Client: The target is a TfoX/Sxy family protein from Algiphilus sp.: MNADLQFAQLVADQLSEWAPIRPRRMFGGVGLFREGRMFALVYDGALYFKCNAQNAAAFDAVQAPAFCYHRQGRTIALSYRQAPEAAIDDADDLRGWADHAWRAALSKSHDTN

The starting antibody Fv, numbered sequentially along each chain, is: VH: QVQLVQSGAEVRKPGASVKVSCKASGDTSRSRVFSWVRQAPGQGLEWMGGIIFYLGFANYAQAFQGRVTITANESTSTAYMELSSLRSEDTAIYYCARYDLDIEGFLYWGAGTLVTVSS VL: DIQMTQSPSTLSASIGDRVTITCRASEGIDEQLAWYQQKPGKAPKLLIYKASNLLSGAPSRFSGSGSGTDFTLTISSLQPDDFATYYCQQSQSRRYTFGGGTKLEIK

The two are predicted to dock like this:
Amino acid sequence: MNADLQFAQLVADQLSEWAPIRPRRMFGGVGLFREGRMFALVYDGALYFKCNAQNAAAFDAVQAPAFCYHRQGRTIALSYRQAPEAAIDDADDLRGWADHAWRAALSKSHDTN
Amino acid sequence: QVQLVQSGAEVRKPGASVKVSCKASGDTSRSRVFSWVRQAPGQGLEWMGGIIFYLGFANYAQAFQGRVTITANESTSTAYMELSSLRSEDTAIYYCARYDLDIEGFLYWGAGTLVTVSS
Amino acid sequence: DIQMTQSPSTLSASIGDRVTITCRASEGIDEQLAWYQQKPGKAPKLLIYKASNLLSGAPSRFSGSGSGTDFTLTISSLQPDDFATYYCQQSQSRRYTFGGGTKLEIK
């Protein structure tokens, strides 16, 4: 069984009292979807949450790395930031991060504001 | 009832660029994943790259890095593929295909766009 | 990138024959493999997903099997409508790849 899929399922289970979450595999990673919208992703053993201008300060405060990929020798950063490791162990903390990511996923902009 | 409607056939000279469009009708998913797949005459299927509409994240096959650009307009439900520095070997039918995240396969295909590159 | 090798490249068979087409991945892809059927002048059609699941509406004579690196598509009793080219495709990695195809011809 895919380790990222197992991790994504554990995260979805931890968030089950917050909302029904569906993990789905794509392009070598696992997206976490609520109501058909992706708000988080799991890649190479790490959990990343959608960020925007409203929640970026929280991620900056813990120096959370952005999700990055390489394209033609350049590093491209997506509007997703790694969840603090402590949040994964605490369901209430995880739900707080997930809720901020969900609000970012509902916004019109991906991070341009 | 997802239907993929592609733009019409194109003729280009070597060295030019071409941009092909694919409009998805009846697709209400917020997690649309599209790819472009080409097929030269008498040849097999070749995945060129794909895009996640919601993220705008585009991913390309190694053979097309630097020559292909895949974009999407979420509001019009339209994907685009632009191929530059065209050669005669780029003569092919270019398909758009919609990837289903639950099936994990290309469930819906456009009819294809013939691109002919000739001097 | 994951290379997908199909064999045979061309297969001649008669109506009623049992046909087996193989697909080998250059590295493990678990069950993340799809099979497509393509007839001349037409777009490909999804036939089998996740290695072994027959798409709703596809004929029951089609079946898929395998996991890891070795996969097969089987037609239990070949019908006239089955003469086509078949492609496997992996979706395990960041970059998807198709096999080279197997053209199934009437003997």

Consultant: Every structure and binding outcome here is a model's prediction, not a measurement.

Client: The first design has light-chain R94F and Y96M in CDR-L3. R94 grazes target F27 and G28, while Y96 rests on F27 and hydrogen-bonds to its backbone. True or false: it would outperform the start, our baseline.

Consultant: False, it is predicted to do far worse, with no reliable binding geometry. Methionine cannot reproduce tyrosine's hydroxyl bond, which may matter, but either replacement could be responsible.

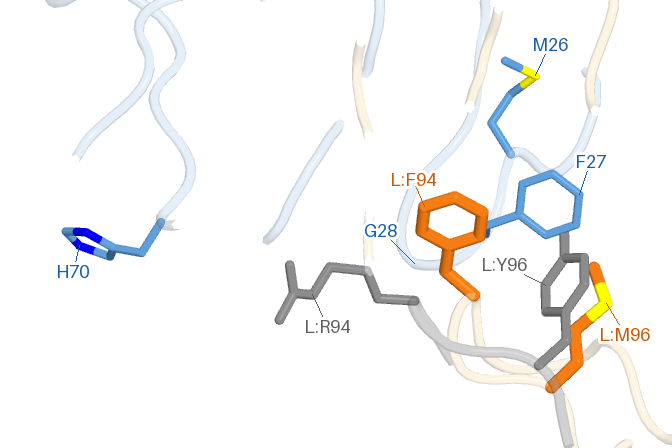
Light-chain R94F and Y96M near target F27 and G28, with old side chains gray, new ones orange and target residues blue. In every panel, a dashed line is a polar contact in that particular model; the text counts only contacts that most of the models share.

Client: Heavy-chain S31, in CDR-H1, hydrogen-bonds to target R24 and touches F33. Heavy-chain I52, in CDR-H2, meets target M26 and F27. Do S31G and I52V leave affinity intact?

Consultant: No, predicted affinity drops. Glycine only skims target F33 and G36, while valine keeps isoleucine's partners. Both side chains shrink, probably loosening the fit against this hydrophobic patch.

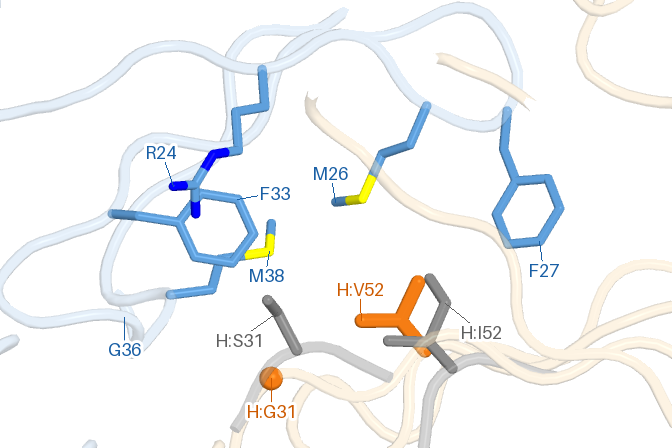
Heavy-chain I52V and S31G beside target R24, M26, F27 and F33.

Client: Heavy-chain R30, in CDR-H1, lies against target G36 and R37. Judge R30Y: does binding drop?

Consultant: No, it climbs in the prediction, and this becomes the baseline. Tyrosine leans on target R37 and hydrogen-bonds to it, and the heavy-chain V68 backbone gains a bond to target R71. Separating two positive charges likely helps.

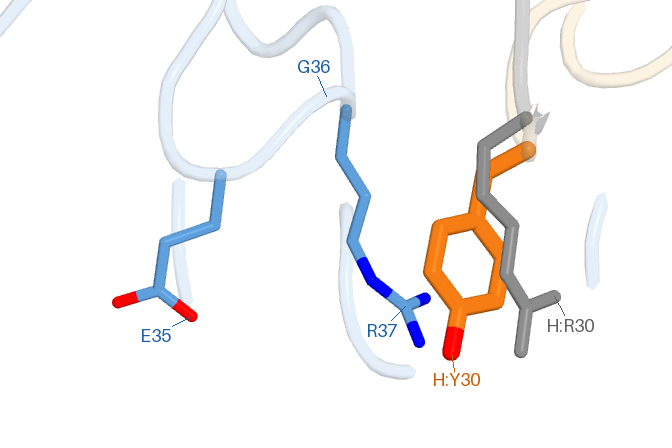
Heavy-chain R30Y next to target G36 and R37.

Client: Heavy-chain G50, in CDR-H2, brushes target F27. Light-chain S93, in CDR-L3, bonds backbone to backbone with target G28. Do G50S and S93E reduce binding?

Consultant: Yes, modelled binding falls sharply. The new serine presses on target F27, the G28 bond disappears, and light-chain E31 loses its salt bridge to target R25. Either replacement might disturb the fit around this loop.

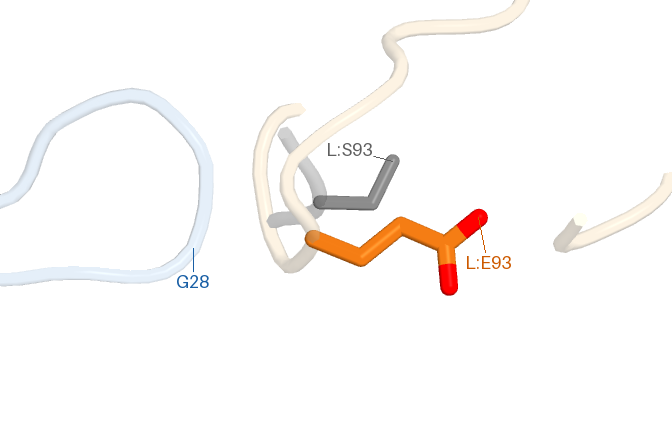
Light-chain S93E near target G28.

Client: Heavy-chain Y30 touches and hydrogen-bonds to target R37. Is Y30P worse at binding than the baseline?

Consultant: No, they are predicted to be comparable, so tyrosine stays. Proline sits against target G36 and R37 without the hydrogen bond, suggesting that bond is dispensable.

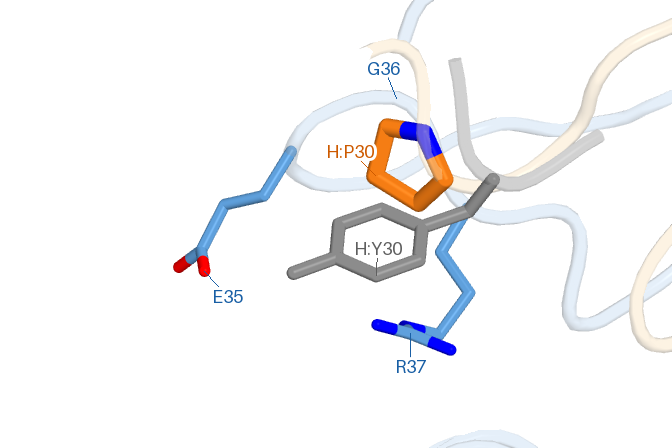
Heavy-chain Y30P beside target G36 and R37.

Client: Heavy-chain Y30Q also replaces that partner of target R37, and L55Y changes a CDR-H2 leucine resting on target Y80. True or false: the pair would outperform the baseline.

Consultant: False, it is expected to underperform. Glutamine settles on target G36. The new tyrosine trades target Y80 for M38, bonding to its backbone, and heavy-chain F57 leaves target Y69. The larger ring may fit poorly, though its effect isn't isolated.

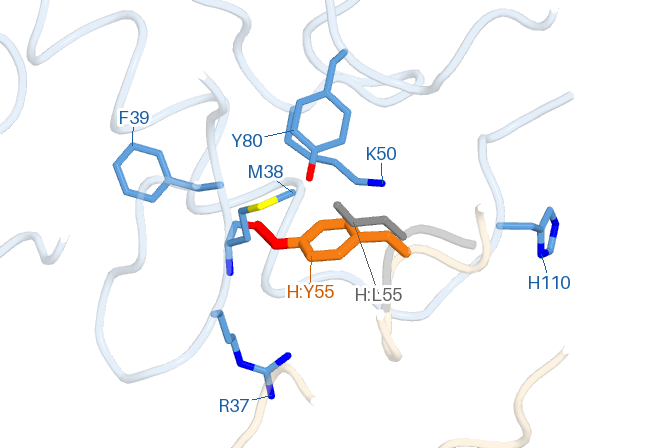
Heavy-chain L55Y among target R37, M38 and Y80.

Client: Light-chain D30, in CDR-L1, grazes target N2. Light-chain R94 lies loosely by target F27, G28, Y43, Y69 and H70. Do D30S and R94L leave affinity intact?

Consultant: No, computed affinity drops steeply, and no convincing docked arrangement emerges. Such faint original contacts don't explain the loss.

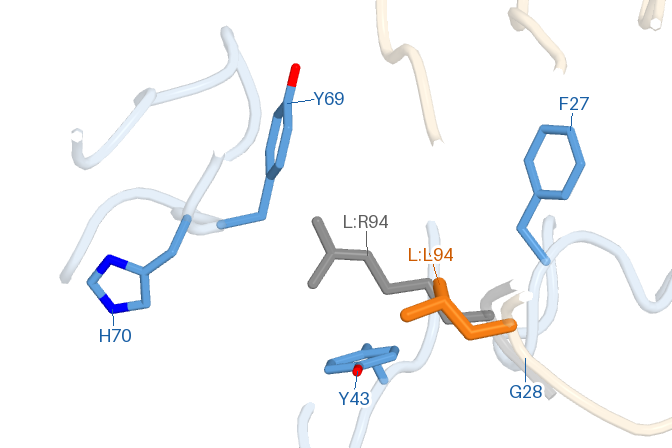
Light-chain R94L near target F27, Y43 and Y69.

Client: Judge heavy-chain Y30L, again replacing the tyrosine bonded to target R37: does binding drop?

Consultant: No, predicted binding holds steady, and the baseline stands. Leucine contacts target G36 and R37, as proline does. With such different shapes performing alike, the benefit here probably comes from removing arginine's charge.

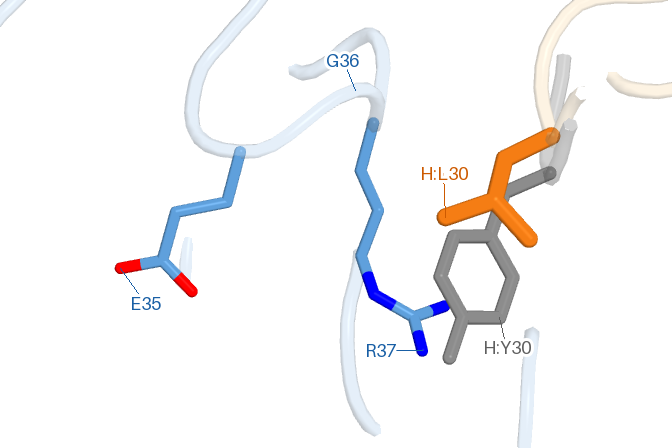
Heavy-chain Y30L alongside target G36 and R37.

Client: Heavy-chain G50 skims target F27, and light-chain Y96 holds its side chain and backbone. Do G50S and Y96R reduce binding?

Consultant: Yes, the model shows a large reduction. Both new residues touch target F27, but the antibody shifts. Tyrosine's hydrogen bond is gone, heavy-chain I52 loses F27, and light-chain E31 loses target R25. New F27 contacts from heavy-chain W47 and N59 apparently cannot compensate.

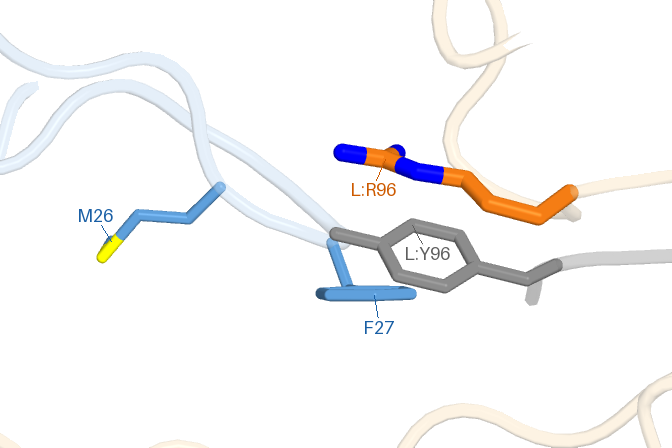
Light-chain Y96R beside target M26 and F27.

Client: In CDR-H2, heavy-chain I51 just reaches target F27, and heavy-chain F53 has no lasting contact. Is a design with I51L and F53W worse than the baseline?

Consultant: No, the predictions are comparable, and neither is kept. Leucine remains marginal and tryptophan finds no steady partner, so these side chains probably contribute little directly.

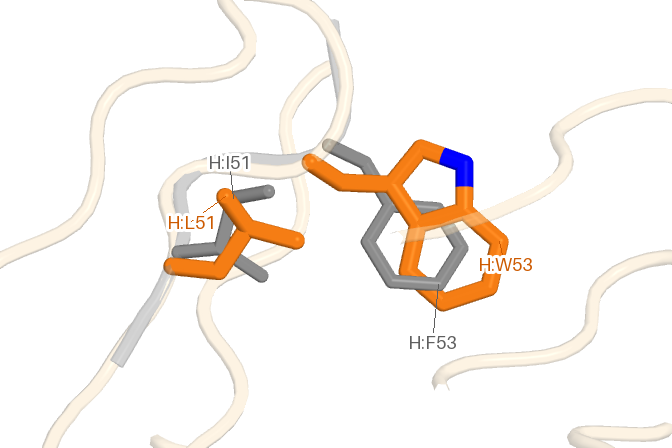
Heavy-chain I51L and F53W, with no target residue close enough to draw.

Client: Heavy-chain Y54, in CDR-H2, touches target A105 and bonds to its backbone. Heavy-chain L101, in CDR-H3, nestles against target R24, M26 and F33. True or false: Y54S with L101E would outperform the baseline.

Consultant: False, it is predicted to fall far short. Serine loses touch. Glutamate keeps target F33 and makes a backbone bond to R24, but gives up M26, while heavy-chain E104 loses its salt bridge to target R25. A charge is plausibly costly on this greasy patch.

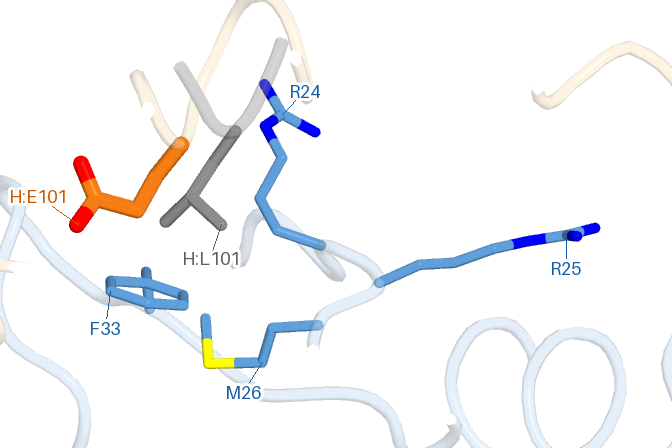
Heavy-chain L101E among target R24, M26 and F33.

Client: Now heavy-chain Y54S, at the target A105 contact, comes with light-chain E31Q, at a CDR-L1 salt bridge to target R25. Do they leave affinity intact?

Consultant: Yes, predicted affinity is intact, and the baseline is unchanged. Serine grazes target S109 and glutamine has no stable partner. Heavy-chain E104 also releases target R25, but light-chain Q92 hydrogen-bonds to it, perhaps compensating. Tolerance of Y54S here points to L101E as the previous design's main problem.

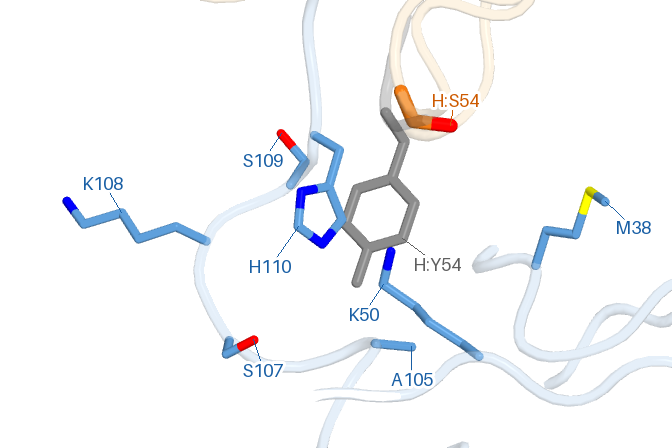
Heavy-chain Y54S near target A105 and S109.

Client: Heavy-chain L55 rests on target Y80, and light-chain R94 hovers near target F27 and Y69. Judge L55I with R94I: does binding drop?

Consultant: No, modelled binding climbs, making this the baseline. Heavy-chain I55 reaches both target M38 and Y80, and light-chain I94 fits against target F27 and Y69. The heavy-chain A58 backbone also bonds to target Y69 and R71. Better hydrophobic packing is a likely reason. Yet leucine and phenylalanine at light-chain 94 appear in much poorer designs, so shape or the accompanying replacement must matter too.

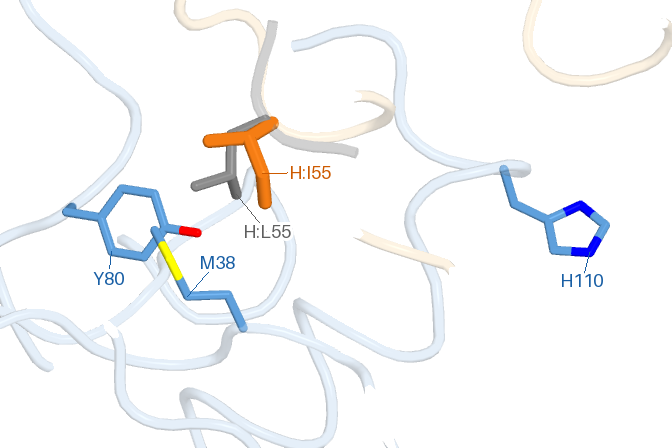
Heavy-chain L55I beside target M38 and Y80.

Client: Heavy-chain S31 now touches target F33 and bonds to the M38 backbone. Heavy-chain A58, in CDR-H2, makes those backbone bonds to target Y69 and R71. Do S31V and A58S reduce binding?

Consultant: No, they increase predicted binding, and both join the baseline. Valine gives up the hydrogen bond but offers target F33 a nonpolar surface. Serine keeps the backbone bonds and adds a side-chain bond to target R71. Either could supply the gain.

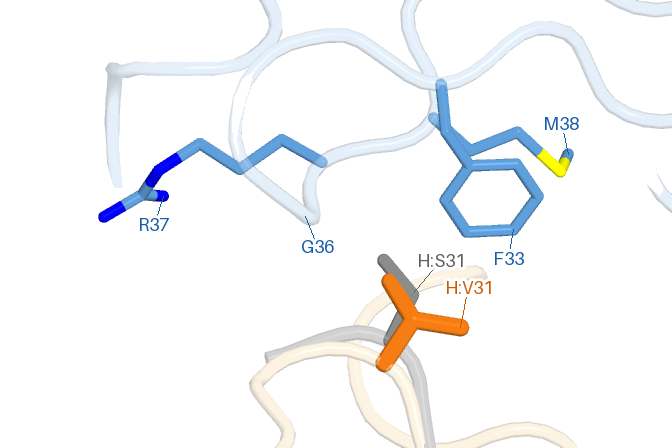
Heavy-chain S31V near target F33 and M38.

Client: Heavy-chain N59, in CDR-H2, lies against target Y69. Heavy-chain E104, in CDR-H3, forms a salt bridge with target R25. Is a design with N59P and E104P worse than the baseline?

Consultant: Yes, it is predicted to be worse. Heavy-chain P59 meets target F27 instead, P104 has no steady contact, and light-chain E31 also loses target R25. Losing those bridges is tolerated earlier, so proline's backbone constraints may contribute.

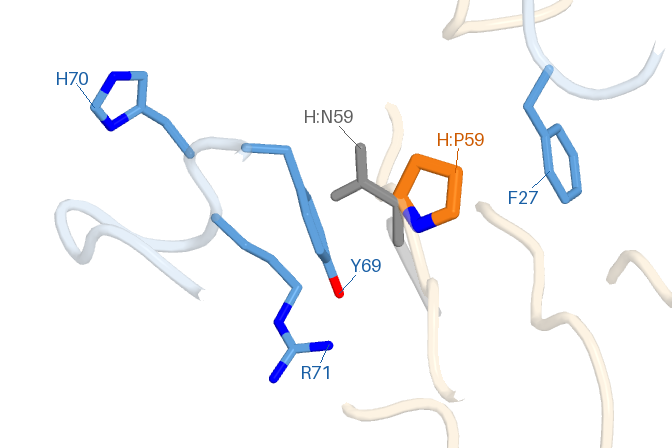
Heavy-chain N59P near target F27 and Y69.

Client: Heavy-chain F57, in CDR-H2, sits among target F27, Y69 and L78. Heavy-chain D102, in CDR-H3, forms salt bridges with target R22 and R24. True or false: F57W with D102S would outperform the baseline.

Consultant: False, it is expected to underperform badly. Tryptophan adds target L41, Y43 and F67, but serine only brushes R24. Heavy-chain S58 loses its backbone bond to target R71, and heavy-chain E104 its bridge to R25. Lost charge pairing, excess bulk or both may outweigh the extra contact.

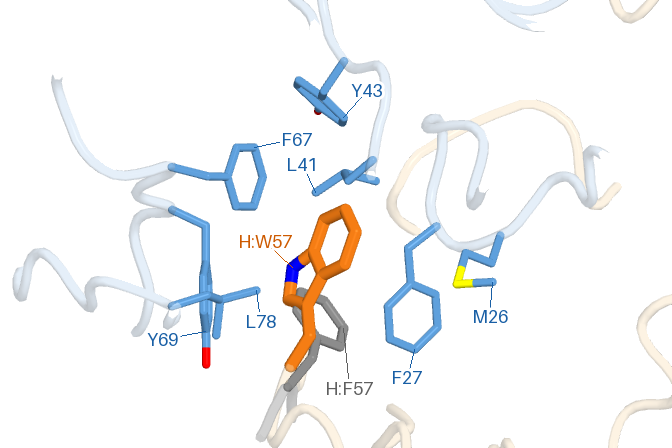
Heavy-chain F57W among target F27, Y43, Y69 and L78.

Client: Heavy-chain G50 lightly touches target F27. Light-chain Q32, in CDR-L1, lies along target R25 and hydrogen-bonds to it. Do G50M and Q32E leave affinity intact?

Consultant: No, computed affinity falls heavily. Glutamate forms a salt bridge with target R25, but light-chain E31 loses its own. Methionine finds no steady contact, and heavy-chain V33 and light-chain Y96 stop packing against target F27. Every design replacing heavy-chain G50 fares far worse, suggesting little room there, though it never changes alone.

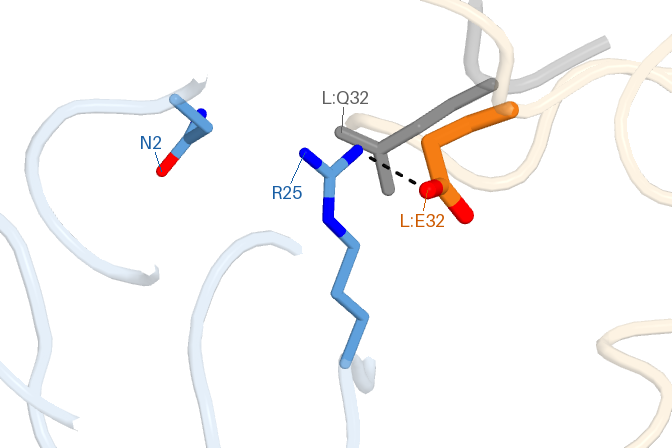
Light-chain Q32E near target N2 and R25.

Client: Which design is best overall?

Consultant: The one with heavy-chain R30Y, S31V, L55I and A58S plus light-chain R94I. It is predicted to bind far better than the start, with a confidently modelled interface: VH: QVQLVQSGAEVRKPGASVKVSCKASGDTSYVRVFSWVRQAPGQGLEWMGGIIFYIGFSNYAQAFQGRVTITANESTSTAYMELSSLRSEDTAIYYCARYDLDIEGFLYWGAGTLVTVSS VL: DIQMTQSPSTLSASIGDRVTITCRASEGIDEQLAWYQQKPGKAPKLLIYKASNLLSGAPSRFSGSGSGTDFTLTISSLQPDDFATYYCQQSQSIRYTFGGGTKLEIK

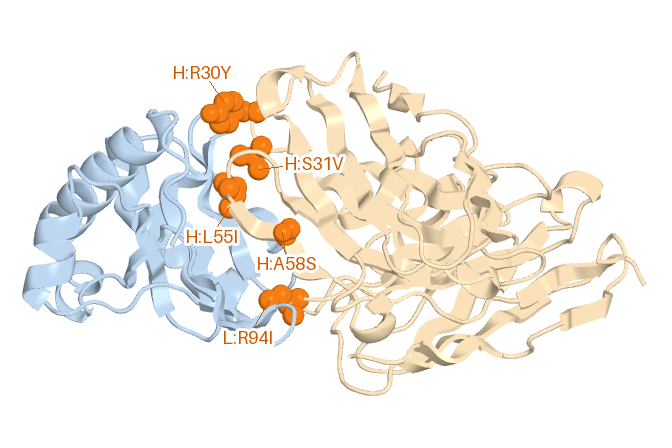
The final complex, with the target pale blue, the binder pale orange and side chains that differ from the start as orange spheres.

Client: What does this target want from a binder?

Consultant: The predictions favor a close hydrophobic fit around target F27, supplied by heavy-chain V33, W47, I52 and F57 and light-chain Y96, whose hydroxyl also holds the F27 backbone. They favor compact nonpolar side chains nearby: heavy-chain V31 and L101 at target F33, heavy-chain I55 at M38 and Y80, and light-chain I94 at Y69.

The target's arginines suit acidic or neutral partners: heavy-chain D102 for R22 and R24, heavy-chain S58 for R71, and an uncharged residue at heavy-chain 30 for R37. Target R25 pairs with heavy-chain E104 and light-chain E31 and Q32, though its salt bridges appear replaceable.

The predictions argue against a positive charge facing target R37, a charge at heavy-chain 101, any side chain at heavy-chain 50, and replacing light-chain Y96 or heavy-chain D102. Only the first rests on single replacements, so the others are less certain.